User: The site I want to bind is awkward. One helix offers a tyrosine and a tryptophan, which invite aromatic partners, but small residues and arginines sit close by, and the neighbouring loops expose backbone that wants hydrogen bonds. The target is a RimJ/RimL family protein N-acetyltransferase from Saccharothrix, and the binder is a nanobody.
Target sequence: MEPVDLKADGFVLDQLTAADAPALLAAVDDDAIGQWLSGYRLPDERAALAFIGYRAWQWAADQRCSWVVRDEDGAIAGEVCLRDLDHHDRNALAVCWTAATHRGRGVAVAALTAALRFGFEEVGLHRVGYRHSVANHASRRVAEKCGFTFEGTLRGAELVHGVHHDLLQWSRLATD
Starting nanobody: EVQLVESGGGLVQAGGSLRLSCVASGIIVKKHVLAWYRQPPGNERDWVATIFGGITLYADSVKGRFTVSRDNAKNTLYLQMNSLEPEDTATYYCWDLFHDIWGQGTLVTVSS

In silico complex, binder last:
């Protein structure tokens, strides 16, 4: 599918371009992001360009809908994704992160709310899952504020830099 | 356990060829973003090539001489290096984006 830009209460959700590579590299060079998420430890600008190219390829391949979240000045405030798109069962998993410079400003809630609407209304998803480490209290609050329903704990479900994490599993349905 | 193991390095005369291998375990190479990097003696690590999906990308310095490929049955990434120059002397590494995992490296020496 082709990418679609979204708006979310003071933020623009659009696509990374090659010009964003330095800003992306700086934004993900953050211990909080690397602590909870794999695939964001980028060694150089070339890795950032590959990341950007891969996100574009995943859109075209119907695998992942990804948006960079930008503030009113165009600065990178975070990312929101619908990943592991399953067009047969009509489900996906939501992922998001907020840049250190923009934490505490409701970025993740605004962005994820817009991405969920797109997923249910335009992609035709029935279910969107959301998972986070049991220790990631900020992500728990995002799940609650976005109206996700708690489903349980996934034991040792995610390997991040050599450590297996227990995850809290949440969901939203199109019928909710 | 996620591991990447490079091999195939060695000494070769200028104009020669080598094929490097990167054998992966704990990942499926077809489904990952994988790259070759190199570190010349006493210098910073340089990007060489990236592969994901049906897409291959190359540094300008190696374009037309190097080819990245994969063998999904062997879960192996390759770097075919042709028309080698003394400037290609480096330790070559493979890297996986998802896990941020590097192999140990394999040394390529191109004699002048």
């Amino acid at each position: 599918m082709e990418p679609v830009d979204l708006k979310a209460d003071g933020f623009v959700l659009d696509q990374l371009t090659a010009a964003d590579a330095p800003a992306l590299l700086a934004a993900v060079d953050d211990d909080a992001i690397g602590q909870w998420l794999s695939g964001y430890r980028l060694p150089d600008e070339r890795a950032a360009l590959a990341f950007i190219g891969y996100r574009a390829w995943q859109w075209a391949a119907d695998q992942r809908c990804s948006w960079v979240v930008r503030d009113e000045d165009g600065a990178i405030a975070g990312e929101v994704c619908l990943r592991d798109l399953d067009h047969h069962d009509r489900n996906a998993l939501a992922v998001c992160w907020t840049a250190a410079t923009h934490r505490g400003r409701g970025v993740a809630v605004a962005a994820l709310t817009a991405a969920l609407r797109f997923g249910f209304e335009e992609v035709g998803l029935h279910r969107v899952g959301y998972r986070h480490s049991v220790a990631n209290h900020a992500s728990r609050r995002v799940a609650e504020k976005c109206g996700f329903t708690f489903e349980g704990t996934l034991r040792g479900a995610e390997l991040v830099h050599g450590v297996h994490h227990d995850l809290l599993q949440w969901s939203r349905l199109a019928t909710d | 356990e996620v591991q990447l193991v490079e091999s195939g390095g060695g000494l070769v005369q200028a104009g020669g060829s080598l094929r490097l291998s990167c054998v992966a375990s704990g990942i499926i190479v077809k489904k990952h973003v994988l790259a070759w990097y190199r570190q010349p003696p006493g210098n910073e690590r340089d990007w060489v090539a990236t592969i994901f999906g049906g897409i291959t990308l190359y540094a300008d310095s190696v374009k037309g001489r190097f080819t990245v490929s994969r063998d999904n049955a062997k879960n192996t990434l390759y770097l075919q290096m042709n028309s080698l120059e003394p400037e290609d002397t480096a330790t070559y590494y493979c890297w996986d984006l998802f896990h941020d995992i590097w192999g140990q490296g394999t040394l390529v020496t191109v004699s002048s």
How does the starting design meet that surface?

Reply: With its CDR2 and CDR3 loops, mostly. The binder's Phe52 lies against the target's Gly53, Tyr54 and Trp57. Leu97 reaches Gly39, Leu42 and Phe51, Phe98 covers Tyr54 and pairs backbone to backbone with Gly39, and Asp100 sits against Arg41. At the edges, Trp95 and Trp102 contact Pro43, and Tyr37 hydrogen-bonds to Asp44. Bear in mind that the structures are modelled and each verdict on binding is a prediction from them, not a measurement. Both chains are numbered sequentially from the first residue shown.

User: Start with CDR2. I need a binder at least as good as the running best, which for now is the starting design. Does lysine in place of Thr50 clear that bar? Thr50 only grazes the target's Ala50.

Reply: No, it is predicted to fall far short, so Thr50 stays. The model finds no placement for the lysine that can be trusted, so there are no new contacts to read. A likely reason is that a long, charged side chain suits a small, nonpolar neighbour like Ala50 poorly.

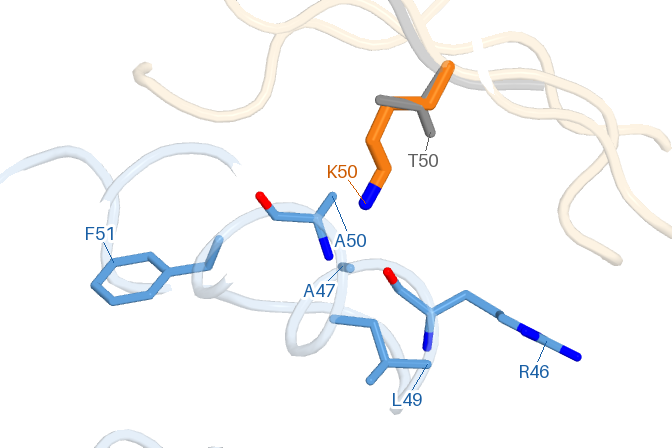
Lysine in place of the binder's Thr50, laid onto the earlier design's pose, with the old side chain in gray, the new one in orange, and target residues Arg46, Ala47, Leu49, Ala50 and Phe51 in blue. Dashes in these pictures mark polar contacts in a single prediction; the text goes by what most predictions agree on, which may be fewer bonds.

User: Now CDR3, where His99 makes only slight contact with the target's His161. If glutamine in place of His99 were the only difference from the running best, would binding remain the same?

Reply: No, it is predicted to increase, and glutamine is carried forward. The Gln99 side chain hydrogen-bonds to the backbone of Leu159 and His161 and rests on Leu159. Nearby, Phe98 gains a backbone hydrogen bond to Ser38, while Leu97 gives up Leu42 and Phe51. The gain probably comes from a polar, uncharged side chain meeting exposed backbone.

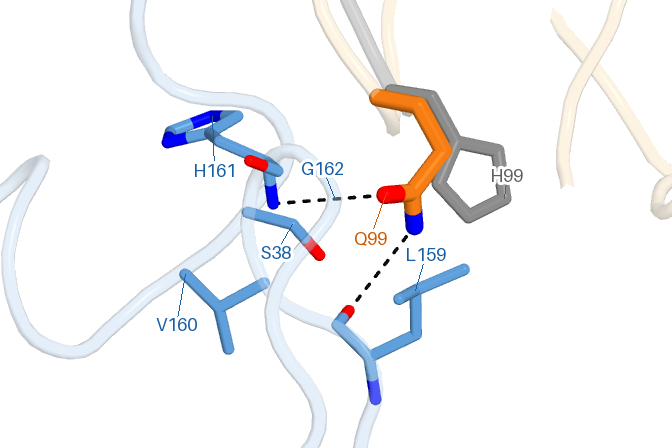
Glutamine in place of the binder's His99, near target residues Ser38, Leu159, Val160, His161 and Gly162.

User: Back to Phe52, which covers Gly53, Tyr54 and Trp57 on the helix. Comment on whether glutamate in its place favours or disfavours binding to the target.

Reply: It is predicted to disfavour binding strongly, so phenylalanine stays. The modelled complex becomes too uncertain to show where Glu52 would go. I would infer that a charged side chain with no ring is a poor partner for Tyr54 and Trp57.

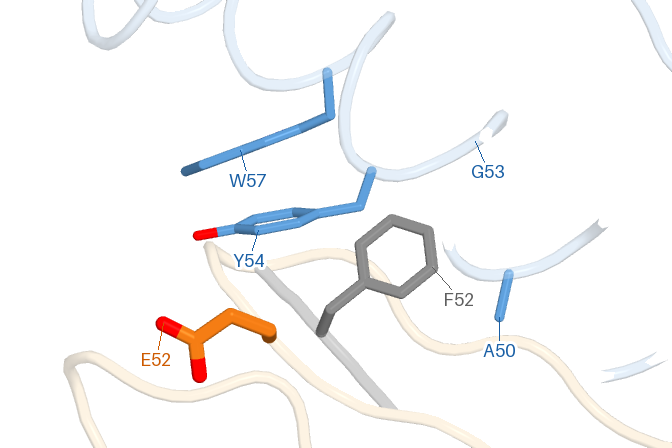
Glutamate in place of the binder's Phe52, near target residues Ala50, Gly53, Tyr54 and Trp57.

User: Leu97 now touches only Gly39. Does the variant with arginine in place of Leu97 match the running best?

Reply: No, the prediction puts it far behind, and Leu97 is kept. Curiously, Arg97 makes more contacts than leucine did: it hydrogen-bonds to the backbone of Gly39 and touches Gly39, Leu42 and Phe51. But it also brings its positive charge close to the target's Arg55, and Phe98 loses its bond to Ser38. Repulsion between like charges is the likeliest cost.

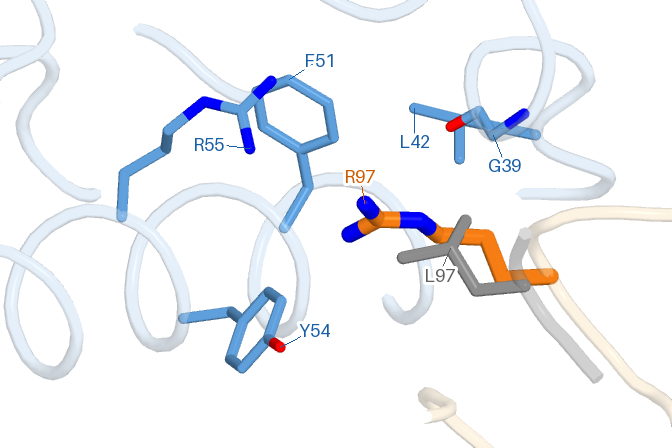
Arginine in place of the binder's Leu97, near target residues Gly39, Leu42, Phe51, Tyr54 and Arg55.

User: In CDR1, Lys31 lies at the margin, with only a light touch on Tyr54. Suppose tryptophan in place of Lys31 is the sole change to the running best. Does binding stay the same?

Reply: No, it is predicted to drop sharply, and the lysine remains. Trp31 touches Tyr54 as lightly as lysine did. Leu97 regains Leu42, while Phe98 loses its backbone bond to Ser38. Those small shifts don't really account for so large a fall, so I would leave the cause open.

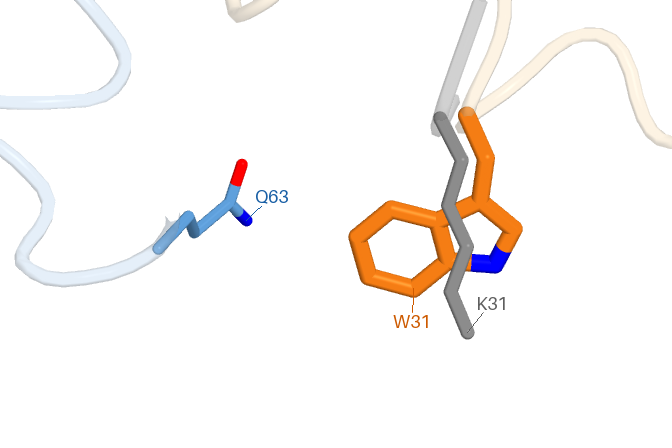
Tryptophan in place of the binder's Lys31, near target residue Gln63.

User: Return to Leu97, still resting on Gly39. Would proline in its place favour or disfavour binding?

Reply: It is predicted to disfavour binding by a wide margin, so leucine stays. No dependable pose emerges, and the contacts can't explain the loss. Proline's rigid ring restricts the backbone, which may not suit this loop.

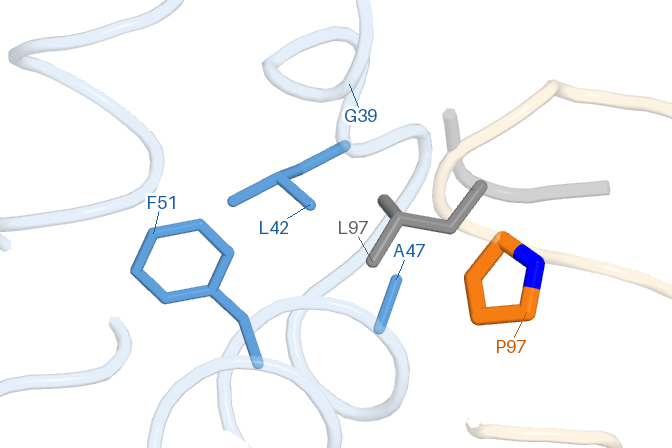
Proline in place of the binder's Leu97, near target residues Gly39, Leu42, Ala47 and Phe51.

User: Here are two mutations together: valine in place of Phe52, which covers Gly53, Tyr54 and Trp57, and phenylalanine in place of Leu97, which touches Gly39. Is the pair at least as good as the running best?

Reply: No, it is predicted to be much weaker, and neither mutation is kept. The model can't place either new side chain reliably. Valine is smaller than phenylalanine and has no ring to offer the helix's aromatics, which may contribute, but this step can't divide the blame between the two positions.

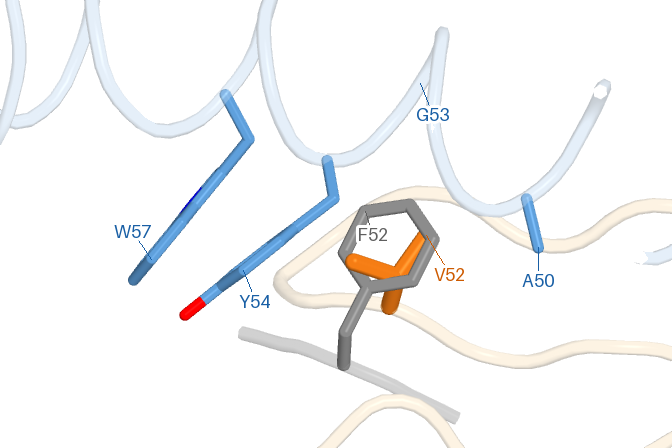
Valine in place of the binder's Phe52, near target residues Ala50, Gly53, Tyr54 and Trp57.

User: Next to Phe52 is the binder's Gly53, which just brushes Trp57. If leucine in place of Gly53 were the only difference, would binding hold steady?

Reply: No, a large decrease is predicted, so the glycine stays. Leu53 has no trustworthy position in the model. Glycine has no side chain at all, so the added bulk beside Trp57 may simply be unwelcome.

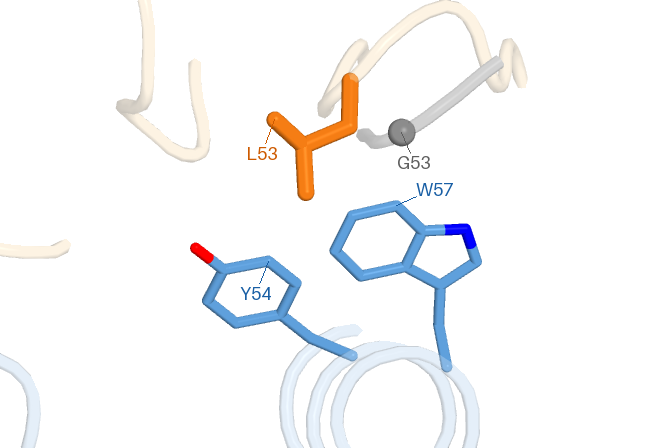
Leucine in place of the binder's Gly53, near target residues Tyr54 and Trp57.

User: What about a neutral polar residue at position 52? Phe52 still spans Gly53, Tyr54 and Trp57. Does glutamine in its place favour binding?

Reply: The prediction is that it disfavours binding, and heavily; Phe52 is retained. Again the modelled interface is too unsure to supply contacts. Since glutamine is uncharged, charge alone can't be the whole objection here. Losing the aromatic ring is a reason that fits both this variant and glutamate.

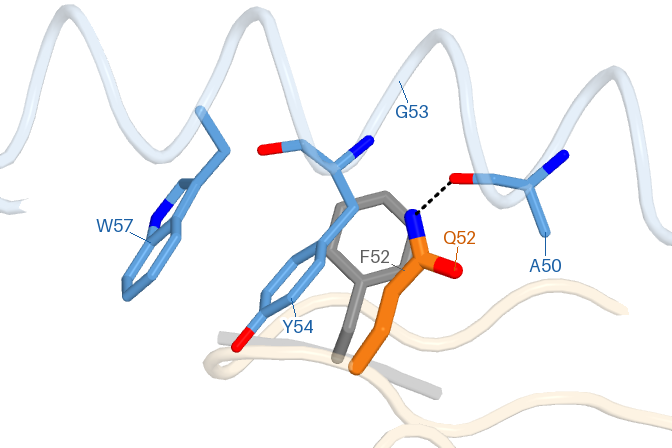
Glutamine in place of the binder's Phe52, near target residues Ala50, Gly53, Tyr54 and Trp57.

User: Then try a nonpolar one. Can isoleucine in place of Phe52, with the same three helix residues to cover, equal the running best?

Reply: No, it is predicted to land far below it, and phenylalanine holds its place. There is no reliable pose for Ile52 either. Isoleucine is greasy but not aromatic, which suggests that being nonpolar is not enough opposite Tyr54 and Trp57.

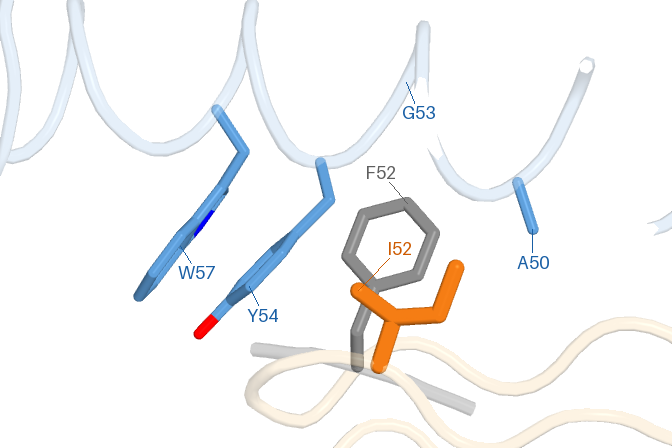
Isoleucine in place of the binder's Phe52, near target residues Ala50, Gly53, Tyr54 and Trp57.

User: Another pair: tyrosine in place of Phe52, and methionine in place of Phe98. Phe98 covers Tyr54 and makes backbone hydrogen bonds to Ser38 and Gly39. With only these two changes, would binding remain the same?

Reply: No, it is predicted to increase, and both mutations join the running best. Tyr52 keeps Gly53, Tyr54 and Trp57. Met98 keeps Tyr54 and the Gly39 pairing but gives up Ser38, while Leu97 recovers Leu42 and Phe51. Tyrosine preserves the ring, which probably helps, though the two mutations came together and the credit can't be assigned to either.

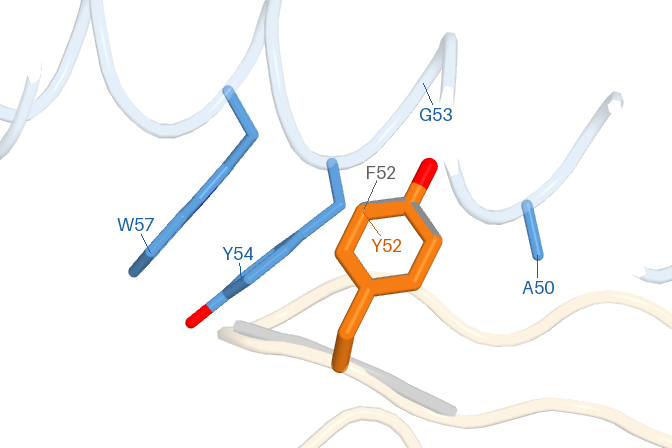
Tyrosine in place of the binder's Phe52, near target residues Ala50, Gly53, Tyr54 and Trp57.

User: In this new running best, Gln99 hydrogen-bonds to the backbone of Leu159, His161 and Gly162 and rests on Leu159. Does phenylalanine in place of Gln99 favour or disfavour binding?

Reply: It is predicted to disfavour binding, by a clear but not drastic margin, so glutamine stays. Phe99 still rests on Leu159, but all three side-chain hydrogen bonds vanish, and the binder's Val2 loses its own contact with Leu159. Phenylalanine's side chain can't form such bonds, which is the likely cost.

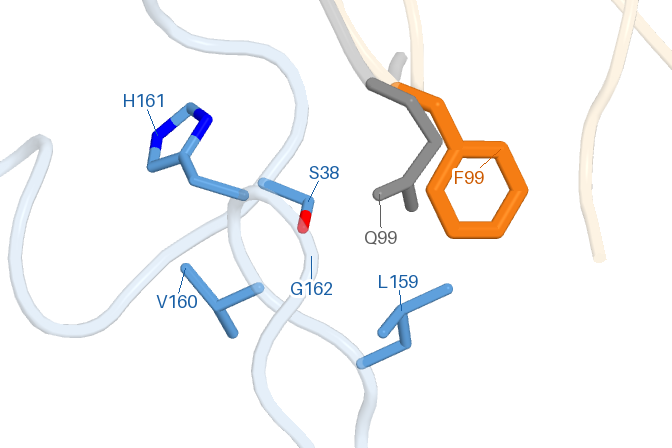
Phenylalanine in place of the binder's Gln99, near target residues Ser38, Leu159, Val160, His161 and Gly162.

User: Now phenylalanine in place of Met98, together with aspartate in place of Gln99. Met98 covers Tyr54 and pairs with Gly39; Gln99 has the bonds you just described. Is this double variant as good as the running best?

Reply: No, it is predicted to be far worse, and Met98 and Gln99 both remain. Phe98 keeps the Gly39 pairing but no longer covers Tyr54. Asp99 retains only a backbone hydrogen bond to His161, and Val2 again loses Leu159. Aspartate is shorter than glutamine and charged, which may cost it the side-chain bonds, but the two mutations can't be separated.

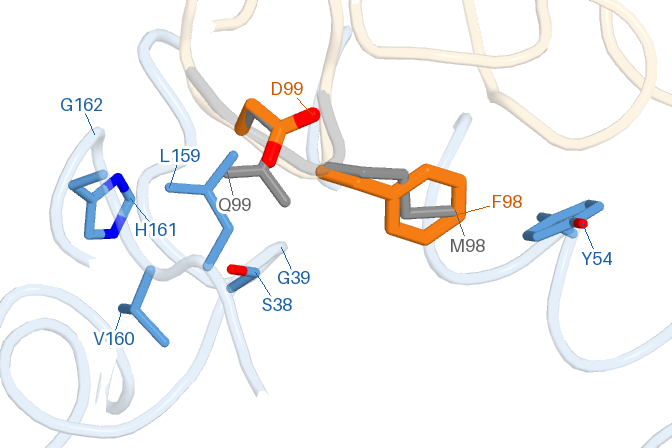
Aspartate in place of the binder's Gln99 and phenylalanine in place of Met98, near target residues Ser38, Gly39, Tyr54, Leu159, Val160, His161 and Gly162.

User: Leu97 now reaches Gly39, Leu42 and Phe51. If methionine in place of Leu97 were the only difference, would binding be unchanged?

Reply: No, it is predicted to increase, and Met97 enters the running best. It keeps all three of leucine's contacts and adds the target's Ala50. A longer, flexible, nonpolar side chain plausibly fills this pocket more fully.

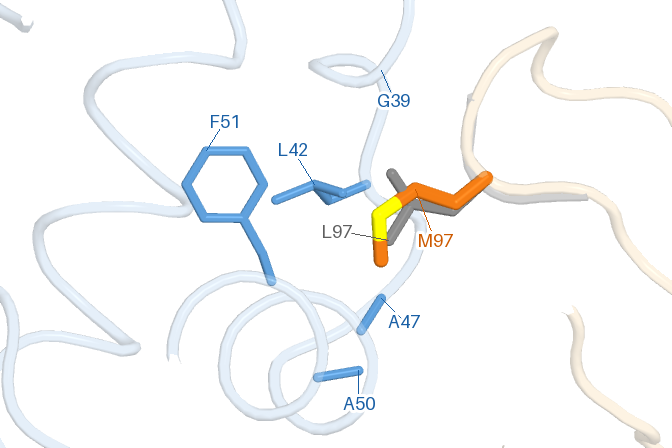
Methionine in place of the binder's Leu97, near target residues Gly39, Leu42, Ala47, Ala50 and Phe51.

User: In CDR2, consider arginine in place of Tyr52, which covers Gly53, Tyr54 and Trp57, along with threonine in place of Gly53, which grazes Trp57. Do these favour binding?

Reply: They are predicted to disfavour it strongly, and both original residues stay. The model gives no believable position for either replacement. Arginine lacks an aromatic ring, in line with the other losses at position 52, but threonine may share the responsibility.

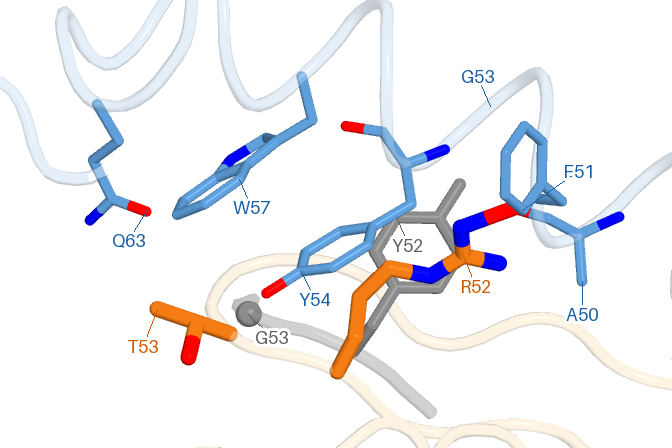
Arginine in place of the binder's Tyr52 and threonine in place of Gly53, near target residues Ala50, Phe51, Gly53, Tyr54, Trp57 and Gln63.

User: Take isoleucine in place of Gly54, which skims Trp57, plus tryptophan in place of Asp100, which sits against Arg41. Does that pair clear the bar?

Reply: No, the predicted shortfall is large, and neither is adopted. Ile54 still only skims Trp57, and Trp100 still sits against Arg41, but Met97 loses Gly39 and Ala50. Swapping aspartate for tryptophan removes a negative charge beside a positive one, a plausible part of the loss, though Ile54 can't be excluded.

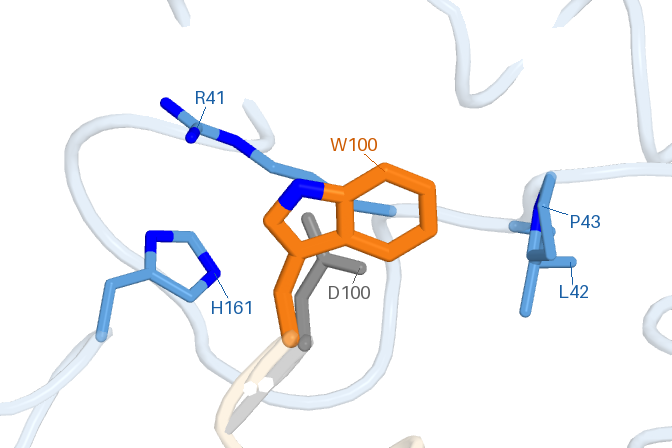
Tryptophan in place of the binder's Asp100, near target residues Arg41, Leu42, Pro43 and His161.

User: Now isoleucine in place of Asp100 by itself, with Asp100 still against Arg41. Would binding stay level with the running best?

Reply: No, it is predicted to decrease greatly, so Asp100 stays. The pose is too uncertain to yield contacts. Isoleucine also lacks the negative charge that would complement Arg41, and this time no second mutation clouds the result.

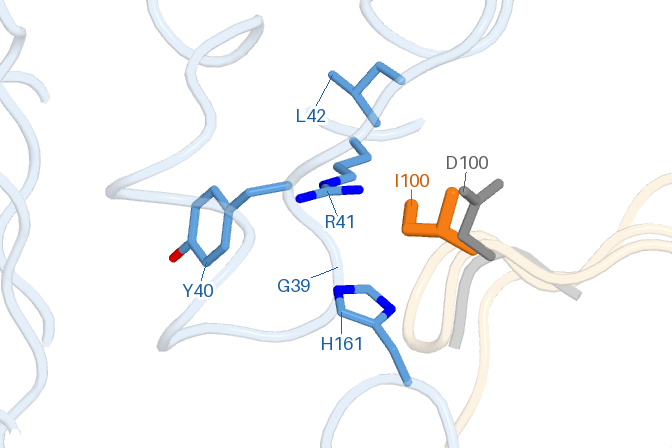
Isoleucine in place of the binder's Asp100, near target residues Gly39, Tyr40, Arg41, Leu42 and His161.

User: Which design comes out best overall, and what does this target want from a binder?

Reply: The best is the running best with Met97, which differs from the start by Tyr52, Met97, Met98 and Gln99. It is predicted to bind far better than the starting design, with a confidently modelled interface.
Final nanobody: EVQLVESGGGLVQAGGSLRLSCVASGIIVKKHVLAWYRQPPGNERDWVATIYGGITLYADSVKGRFTVSRDNAKNTLYLQMNSLEPEDTATYYCWDMMQDIWGQGTLVTVSS

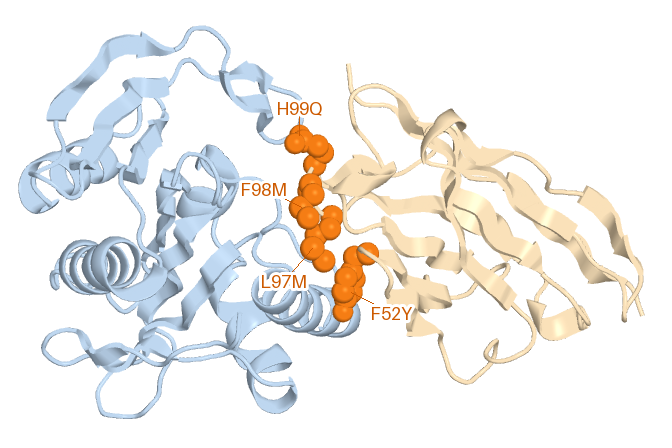
The whole final complex, with the target in pale blue, the binder in pale orange, and the side chains that differ from the start as orange spheres.

As for the lessons, the predictions favor an aromatic side chain at position 52, against Gly53, Tyr54 and Trp57. Phenylalanine and tyrosine both serve, while glutamate, glutamine and isoleucine each fail alone, and valine and arginine fail in pairs. Position 97 wants a flexible, nonpolar side chain for Gly39, Leu42, Ala50 and Phe51: methionine beats leucine, and arginine and proline should be avoided. At 98, methionine appears in the best design, but it was never tested alone.

Position 99 calls for a neutral polar side chain that can bond to the backbone of Leu159, His161 and Gly162. Glutamine does this; phenylalanine loses those bonds, and aspartate looks poor, though only in a pair. Position 100 should keep its negative charge near Arg41. Be wary of bulk at Gly53, of lysine at Thr50, and of tryptophan at Lys31, even though the contacts leave that last loss unexplained. Around these, Trp95 and Trp102 on Pro43 and Tyr37 on Asp44 complete the modelled interface, and with no mutations tried there, their importance remains an open question.